The target was a LytR/AlgR family response regulator transcription factor from Aquirufa, or possibly a single domain of it. Its binding site lay across several strands and neighboring loops, where hydrophobic side chains and exposed backbone sat among charged and polar residues.

Target sequence: MTVTIRKEQSCTLVIGDQTICIKDILRIEGEGNYSKFHMQDGSKIISCRTLKYFEPYLLERGFIRPSKSAIVNMNAIQAIDFNIHKSIRLVNQHQVTISRRQIKPLKDLFKAAAQQS

The starting design was a helical minibinder of 90 residues: SAEAIIRELAREHPELAASFRSLLRNAEKLRRAMRNPVPERELDLDYRNAMILVRAFYKDFAEELGPNSRVARDLRRIRRELKRMYARAR

The predicted pose of the binder on its target:
Amino acid sequence: MTVTIRKEQSCTLVIGDQTICIKDILRIEGEGNYSKFHMQDGSKIISCRTLKYFEPYLLERGFIRPSKSAIVNMNAIQAIDFNIHKSIRLVNQHQVTISRRQIKPLKDLFKAAAQQS
Amino acid sequence: SAEAIIRELAREHPELAASFRSLLRNAEKLRRAMRNPVPERELDLDYRNAMILVRAFYKDFAEELGPNSRVARDLRRIRRELKRMYARAR
């Protein structure tokens, strides 16, 4: 385990007719012109918006963008491997690939967070 | 009707119920638009969003259960009915 960061996440999002707490999101998968929210309870919510639509709101609230196809809740991260597998393992054991472009920015982010503890 | 099939799918698949309810809302708007005209832009957006949802469901279910599964056939039926409603409302 390289870093553990905890953010207070009481904010909400509205998707269709549903209001969800962002703390309940594990990750958001981008699939062309829609987004699939993978929730802590195993449910999935499909939005007709892309990841780019959600990114500004979520990145300020404890989420990261490790690739074009994924937004990840930092509170859902169990472990990160920046070197060999270049992946994030979530609390549900799902693995998310980190794109080459995002390796250094994410390393710097987690390094800075560790120094503030 | 498309709405009845969508309601049944929402009951059968609780992990996707919120998204099936969104599709149901789109279908209900399309059916109302057949009777009470709405601005073309609103109609087109509603139809576009409905088709995105149907495609997302179909991809998941066809990959998991195959293209000849009951759910995949129901999704194709829903798609056809939504297209027909859109054509009439336009």

All structures and binding effects described here were computed, and none came from an experiment. In each trial, a script made one or more mutations in the best design so far, called the reference.

## Trial 1: Ala18Leu

Ala18, in the binder's second helix, only grazed the target's Asp17 and Gln18. With Ala18Leu, predicted binding went down against the starting design, which remained the reference. The variant could not be placed reliably on the target. Leucine may have been an awkward fit, but there were no dependable contacts to show why.

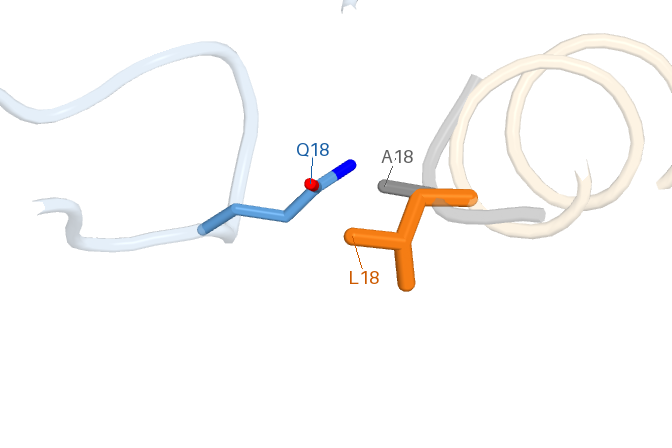
Ala18Leu beside target Gln18, with the old side chain in gray, the new one in orange and the target residue in blue. The close-ups each come from a single predicted structure, whose polar contacts are dashed; only those that persist from model to model count as bonds in the text.

## Trial 2: Asn49Asp

Asn49, in the binder's third helix, rested against target Cys48. Relative to the reference, Asn49Asp seemed to leave modelled complex formation unaffected, and it was not kept. Aspartate made the same contact, suggesting that its similar shape mattered more than its added charge.

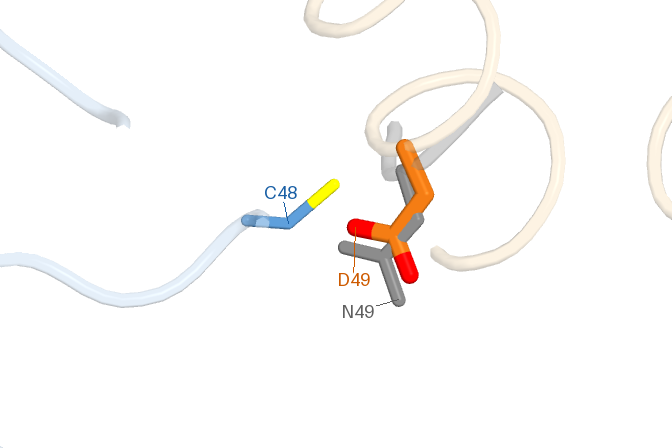
Asn49Asp next to target Cys48.

## Trial 3: Arg25Met

Binder Arg25, in helix 2, lay against target Asp17 and formed a salt bridge with it. The predicted affinity of the Arg25Met variant came out about even with the reference, so arginine stayed. Methionine still touched Asp17 without pairing with its charge, which implied that this salt bridge added little.

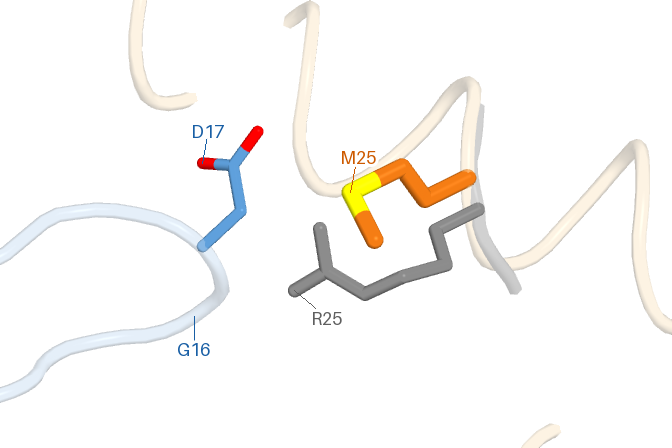
Arg25Met with target Gly16 and Asp17.

## Trial 4: Ile52Met

From helix 3, binder Ile52 nestled against the target's Asn33, Tyr34 and Cys48. Following Ile52Met, the binder was predicted to bind much more weakly, and the mutation was dropped. No convincing bound arrangement emerged. Both residues are hydrophobic, so this patch probably preferred the compact, branched shape of isoleucine to a longer, flexible chain.

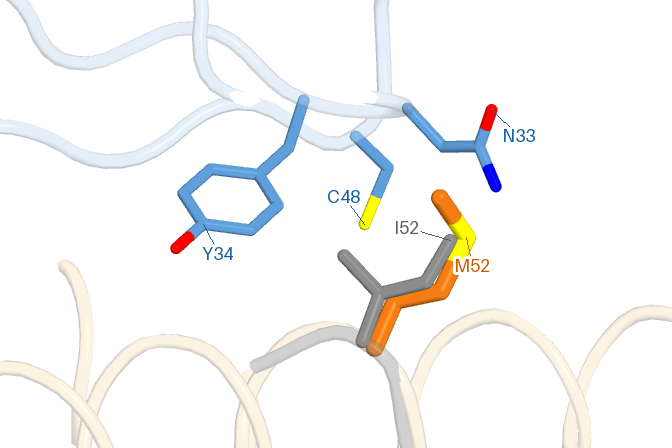
Ile52Met among target Asn33, Tyr34 and Cys48.

## Trial 5: Ser19Asp

Ser19, in binder helix 2, made a hydrogen bond to the backbone of target Ile46. Ser19Asp sent computed binding far down against the reference and was discarded. The variant's position on the target was uncertain. Aspartate is larger than serine and normally cannot donate a side-chain hydrogen bond, so it may have pushed an unsatisfied charge against the strand.

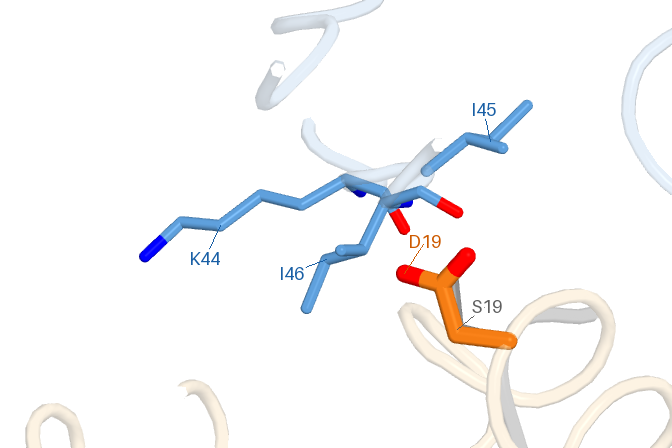
Ser19Asp, laid onto the earlier design's pose, with target Lys44, Ile45 and Ile46.

## Trial 6: Glu63Arg

Binder Glu63, in helix 3, had no lasting contact with the target. Glu63Arg appeared to leave predicted complex formation about where it was, and the reference stood. Arginine found no steady partner either. Binder Asp60 now sat near the like-charged target Glu31, apparently at little net cost.

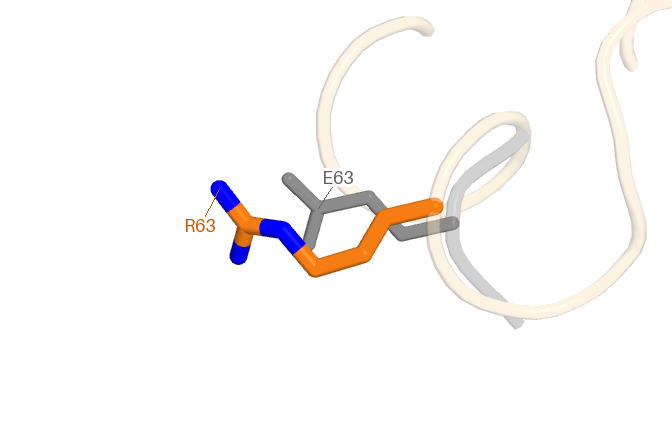
Glu63Arg, with no target residue near enough to be drawn.

## Trial 7: Leu16Ile

Leu16, in the binder loop before helix 2, leaned on target Lys44. The modelled affinity of the Leu16Ile variant came out ahead, making it the new reference. Isoleucine kept the Lys44 contact and also reached target Ile46. Moving the branch closer to the backbone probably let the same amount of hydrocarbon cover the strand better.

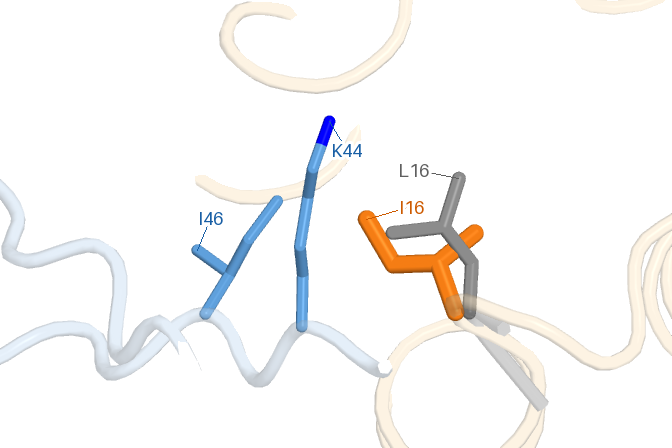
Leu16Ile alongside target Lys44 and Ile46.

## Trial 8: Ile16Thr

The binder's new Ile16 touched both Lys44 and Ile46 on the target. After Ile16Thr, the binder was expected to bind more weakly, so isoleucine was retained. Threonine lost Ile46 and only brushed Lys44. It branches as isoleucine does but is smaller and more polar, suggesting that branching was not enough without nonpolar bulk.

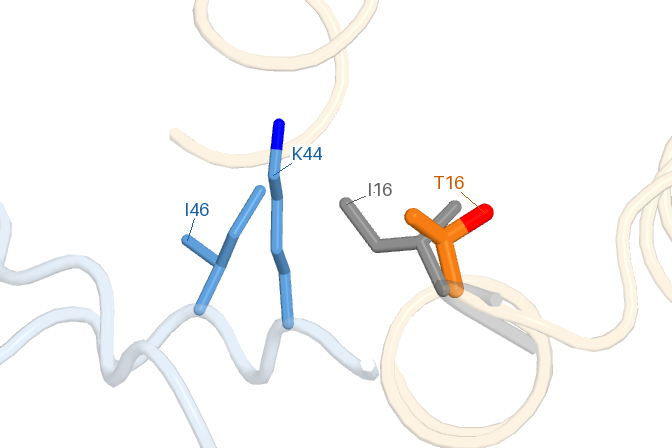
Ile16Thr with target Lys44 and Ile46.

## Trial 9: Ala18Arg

In the reference, binder Ala18 made only glancing contact with target Gln18. Ala18Arg took predicted binding sharply down and was not carried forward. Arginine did pack against target Gln18 and Ile45, but added contact need not be favorable. Confining a long, charged side chain beside a hydrophobic one may have cost more than it returned.

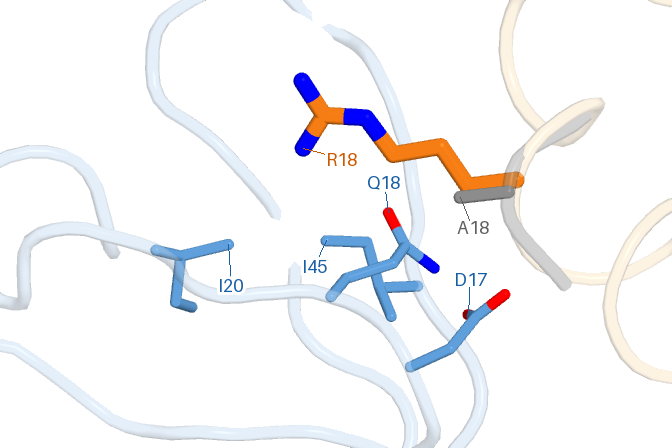
Ala18Arg near target Asp17, Gln18, Ile20 and Ile45.

## Trial 10: Ile16Tyr + Glu81Arg

Binder Ile16 lay against target Lys44 and Ile46, while Glu81, in binder helix 4, had no regular partner on the target. Relative to the reference, Ile16Tyr + Glu81Arg seemed to favor complex formation in the model, and both mutations were adopted.

Tyrosine preserved the contacts of isoleucine, Arg81 stayed unengaged, and binder Arg21 gained a hydrogen bond to target Gln18. The ring may have offered a broader packing surface, but neither mutation was tested alone, so the credit could not be assigned.

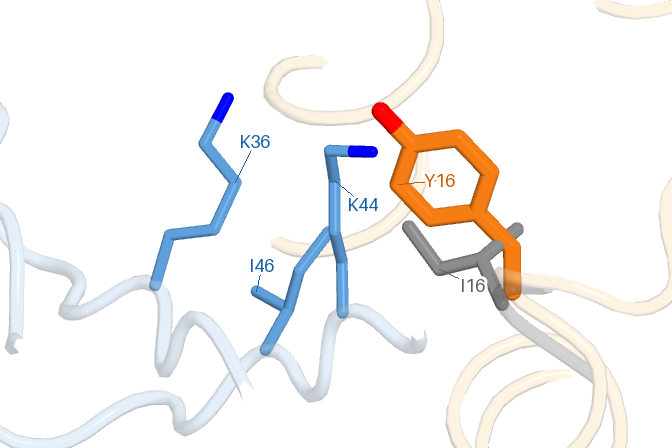
Ile16Tyr with target Lys36, Lys44 and Ile46.

## Trial 11: Leu53Trp + Asp60Trp

In binder helix 3, Leu53 contacted target Ile46 and Cys48, and Asp60 formed a salt bridge with target Lys36. The computed affinity of the Leu53Trp + Asp60Trp variant fell far behind the reference, and the pair was rejected. No trustworthy complex was obtained. Crowding by the large rings, loss of the salt bridge, or both could have been responsible.

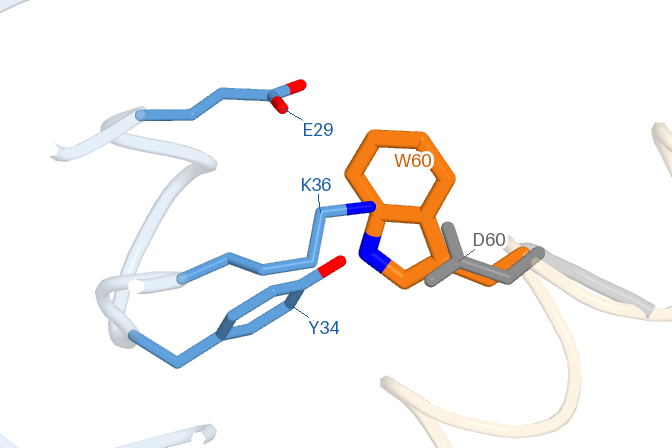
Asp60Trp, with the variant laid onto the earlier design's pose, near target Glu29, Tyr34 and Lys36.

## Trial 12: Phe57Leu

Phe57, also in binder helix 3, pressed against target Ile46. Following Phe57Leu, the binder was predicted to bind more strongly, and it became the reference.

Leucine still met Ile46, while other contacts shifted. Binder Ala18 now packed against target Ile45, binder Ser19 added a hydrogen bond to the backbone of target Lys44, and binder Arg21 settled against target Asp17. Binder Tyr16 lost touch with Ile46. The smaller side chain may have allowed helix 2 to seat more closely.

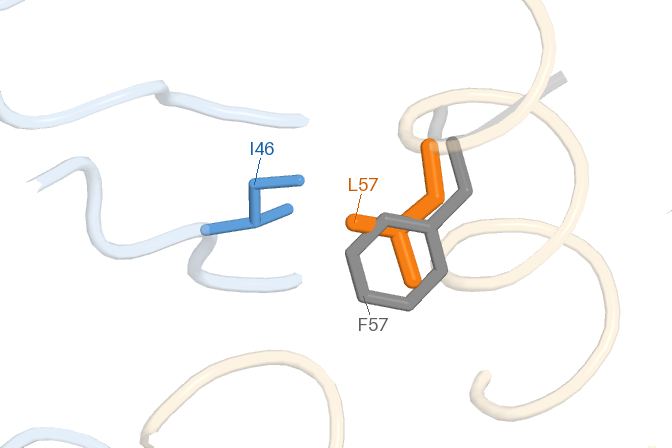
Phe57Leu beside target Ile46.

## Trial 13: Glu15Asn + Ala18Ile

Glu15, in the binder loop, shared a backbone-to-backbone hydrogen bond with target Lys44, and binder Ala18 touched target Ile45. With Glu15Asn + Ala18Ile, predicted binding was essentially flat, leaving the reference in place.

Asn15 kept the backbone bond and Ile18 contacted target Gln18 as well as Ile45, but binder Arg21 lost its packing and salt bridge with target Asp17. The gains and losses may have cancelled.

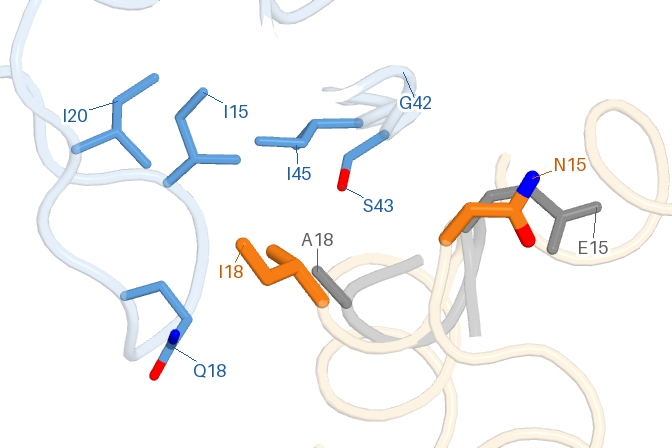
Glu15Asn + Ala18Ile with target Ile15, Gln18, Ile20, Gly42, Ser43 and Ile45.

## Trial 14: Ala56Leu

Binder Ala56, in helix 3, was tucked against target Tyr34 and Ile46. Compared with the reference, Ala56Leu appeared to strongly disfavor modelled complex formation, so alanine stayed. The variant had no well-defined binding mode. A space suited to a methyl group probably could not take leucine without forcing the helix away.

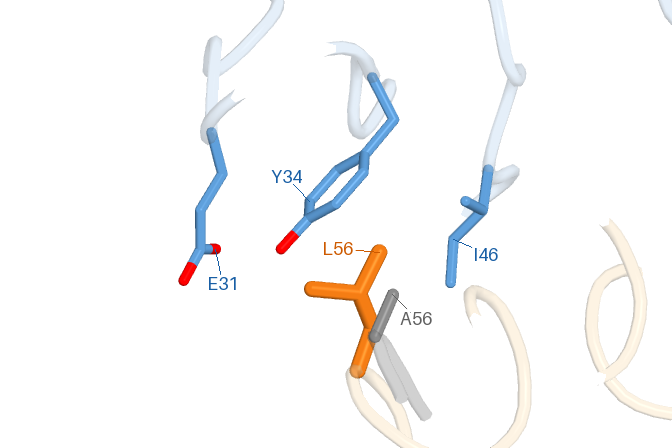
Ala56Leu near target Glu31, Tyr34 and Ile46.

## Trial 15: Ser19Gln + Leu57Phe

Binder Ser19 hydrogen-bonded to the backbone of target Lys44 and Ile46 and, like binder Leu57, packed against Ile46. The predicted affinity of the Ser19Gln + Leu57Phe variant came out far behind, and neither mutation was kept.

Its placement on the target was unreliable. Restoring phenylalanine undid an earlier gain, but designs with Phe57 had docked before, so the long glutamine was the likelier cause of the disruption.

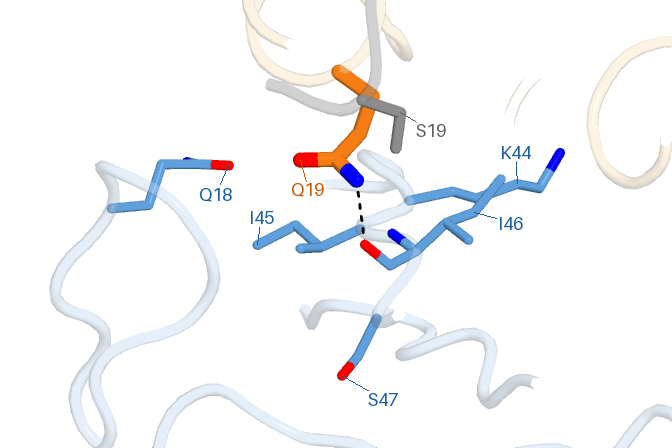
Ser19Gln with target Gln18, Lys44, Ile45, Ile46 and Ser47.

## Trial 16: Ala18Gln + Ser19Ile

Binder Ala18 sat on target Ile45, next to the bonds from binder Ser19 to the target backbone. Following Ala18Gln + Ser19Ile, the binder was expected to bind far more weakly, and the reference was unchanged.

The new glutamine touched the target's own Gln18. Ile19 lay along target Lys44, Ile45 and Ile46 but could not replace the hydrogen bonds, a plausible source of the decline. Binder Arg21 also parted from target Asp17, and binder Leu53 from target Cys48.

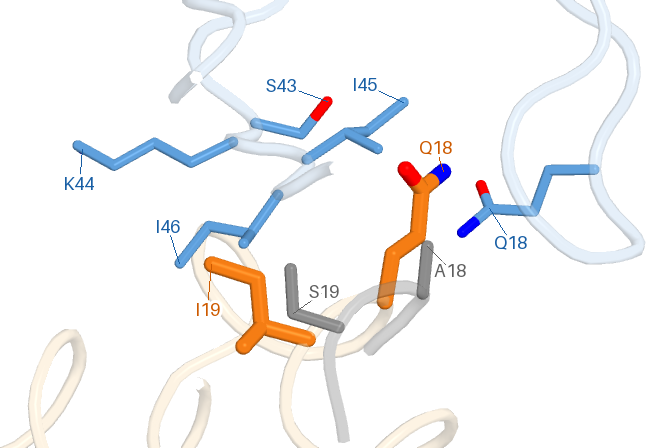
Ala18Gln + Ser19Ile beside target Gln18, Ser43, Lys44, Ile45 and Ile46.

## Trial 17: Ser19Asn + Arg21Ala

In binder helix 2, Ser19 bonded to the target backbone, while Arg21 packed and paired its charge with target Asp17. Ser19Asn + Arg21Ala brought computed binding steeply down, and the pair was set aside.

Asparagine kept the hydrogen bonds to target Lys44 and Ile46 and touched Ile45 and Ile46, but Ala21 scarcely reached Asp17. Binder Ala18, Leu53 and Asp60 lost their packing against target Ile45, Cys48 and Lys36, respectively. The larger residue at position 19 may have shifted the binder, although losing arginine could also have explained the result.

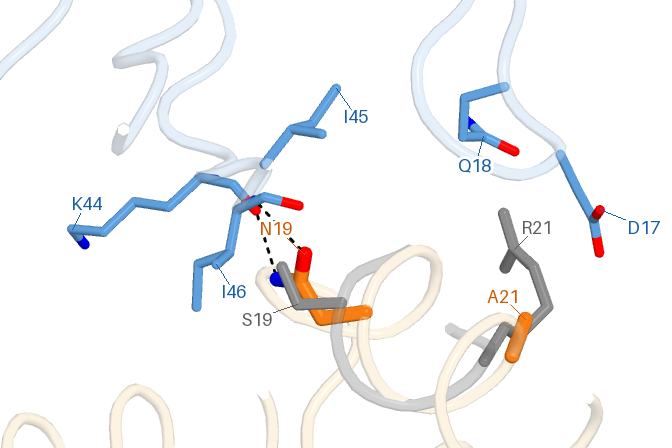
Ser19Asn + Arg21Ala with target Asp17, Gln18, Lys44, Ile45 and Ile46.

## Trial 18: Glu15Asp

Binder Glu15 met target Lys44 through a hydrogen bond between their backbones. Glu15Asp seemed to make little difference to predicted complex formation, so glutamate remained. The bond survived the shortening, as might be expected of an interaction that did not use the side chain.

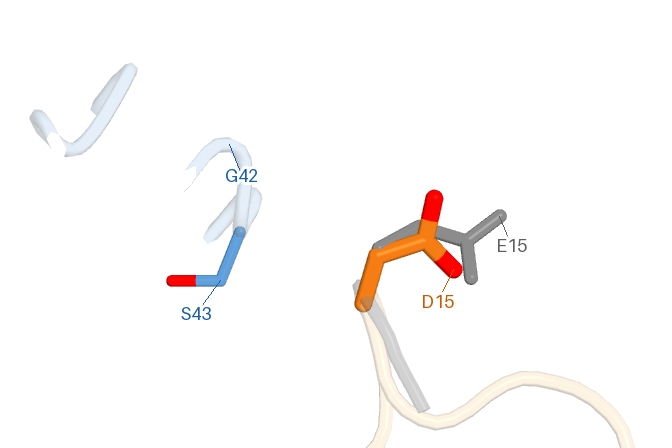
Glu15Asp near target Gly42 and Ser43.

## Trial 19: Ile52Met + Ala56Ser

Binder Ile52 contacted target Asn33, Tyr34 and Cys48, and binder Ala56 contacted target Tyr34 and Ile46. Set against the reference, the modelled affinity of the Ile52Met + Ala56Ser variant came out far behind, and it was not adopted.

Methionine lost Cys48, while serine kept the neighbors of alanine. Binder Asp60 stopped packing against target Lys36 and sat near the like-charged target Glu31. Ile52Met had already been very costly alone in an earlier reference, so it may have accounted for much of the loss, leaving the role of serine unclear.

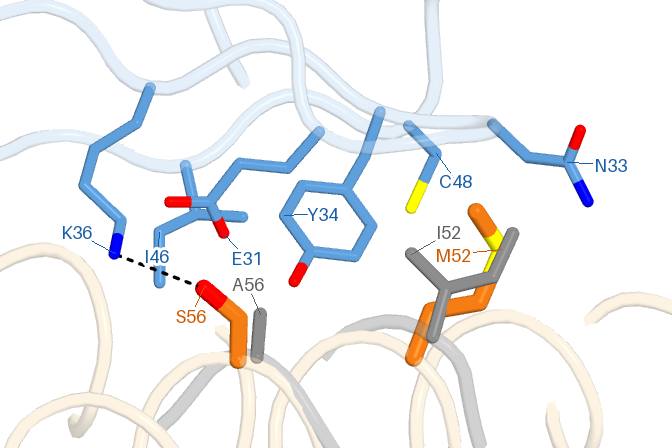
Ile52Met + Ala56Ser among target Glu31, Asn33, Tyr34, Lys36, Ile46 and Cys48.

## The resulting design

The best design overall came from trial 12 and differed from the start by Leu16Tyr + Phe57Leu + Glu81Arg. It was predicted to bind far better than the starting design, and its interface was modelled with confidence.

Final sequence: SAEAIIRELAREHPEYAASFRSLLRNAEKLRRAMRNPVPERELDLDYRNAMILVRALYKDFAEELGPNSRVARDLRRIRRRLKRMYARAR

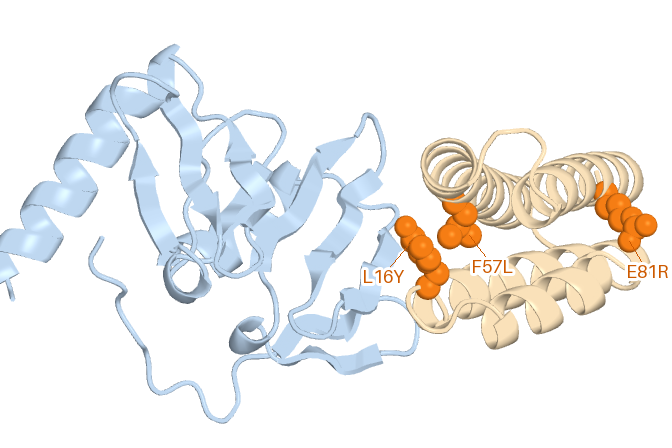
The whole final complex, with the target in pale blue, the binder in pale orange and the side chains that differ from the start as orange spheres.

## What this target wanted from a binder

The predictions favored closely fitted hydrophobic side chains over the target's Tyr34, Ile46 and Cys48. In binder helix 3, that meant branched isoleucine at 52, small alanine at 56, and leucine over phenylalanine at 57. Leu53 completed the patch, though it was changed only as part of a pair.

Along the target strand from Lys44 to Ile46, they favored a small hydrogen-bonding serine at binder position 19, where every variant carrying a replacement fared far worse. Position 16 suited a sizeable, largely nonpolar side chain: isoleucine, or tyrosine alongside Glu81Arg. Position 15 worked through its backbone and tolerated the changes tried. Alanine was sufficient at 18, where isoleucine was tolerated in one pair.

Around the edge, the best design paired binder Arg21 and Arg25 with target Asp17, binder Lys59 with target Glu31, and binder Asp60 with target Lys36. The Arg25 charge seemed dispensable in the starting design, and the others were never tested in isolation.

The predictions argued against threonine at binder position 16, leucine or arginine at 18, aspartate or added bulk at 19, methionine at 52, leucine at 56, and paired tryptophans at 53 and 60. Overall, they favored side chains that fitted the available space and left the binder room to hydrogen-bond to the target's backbone.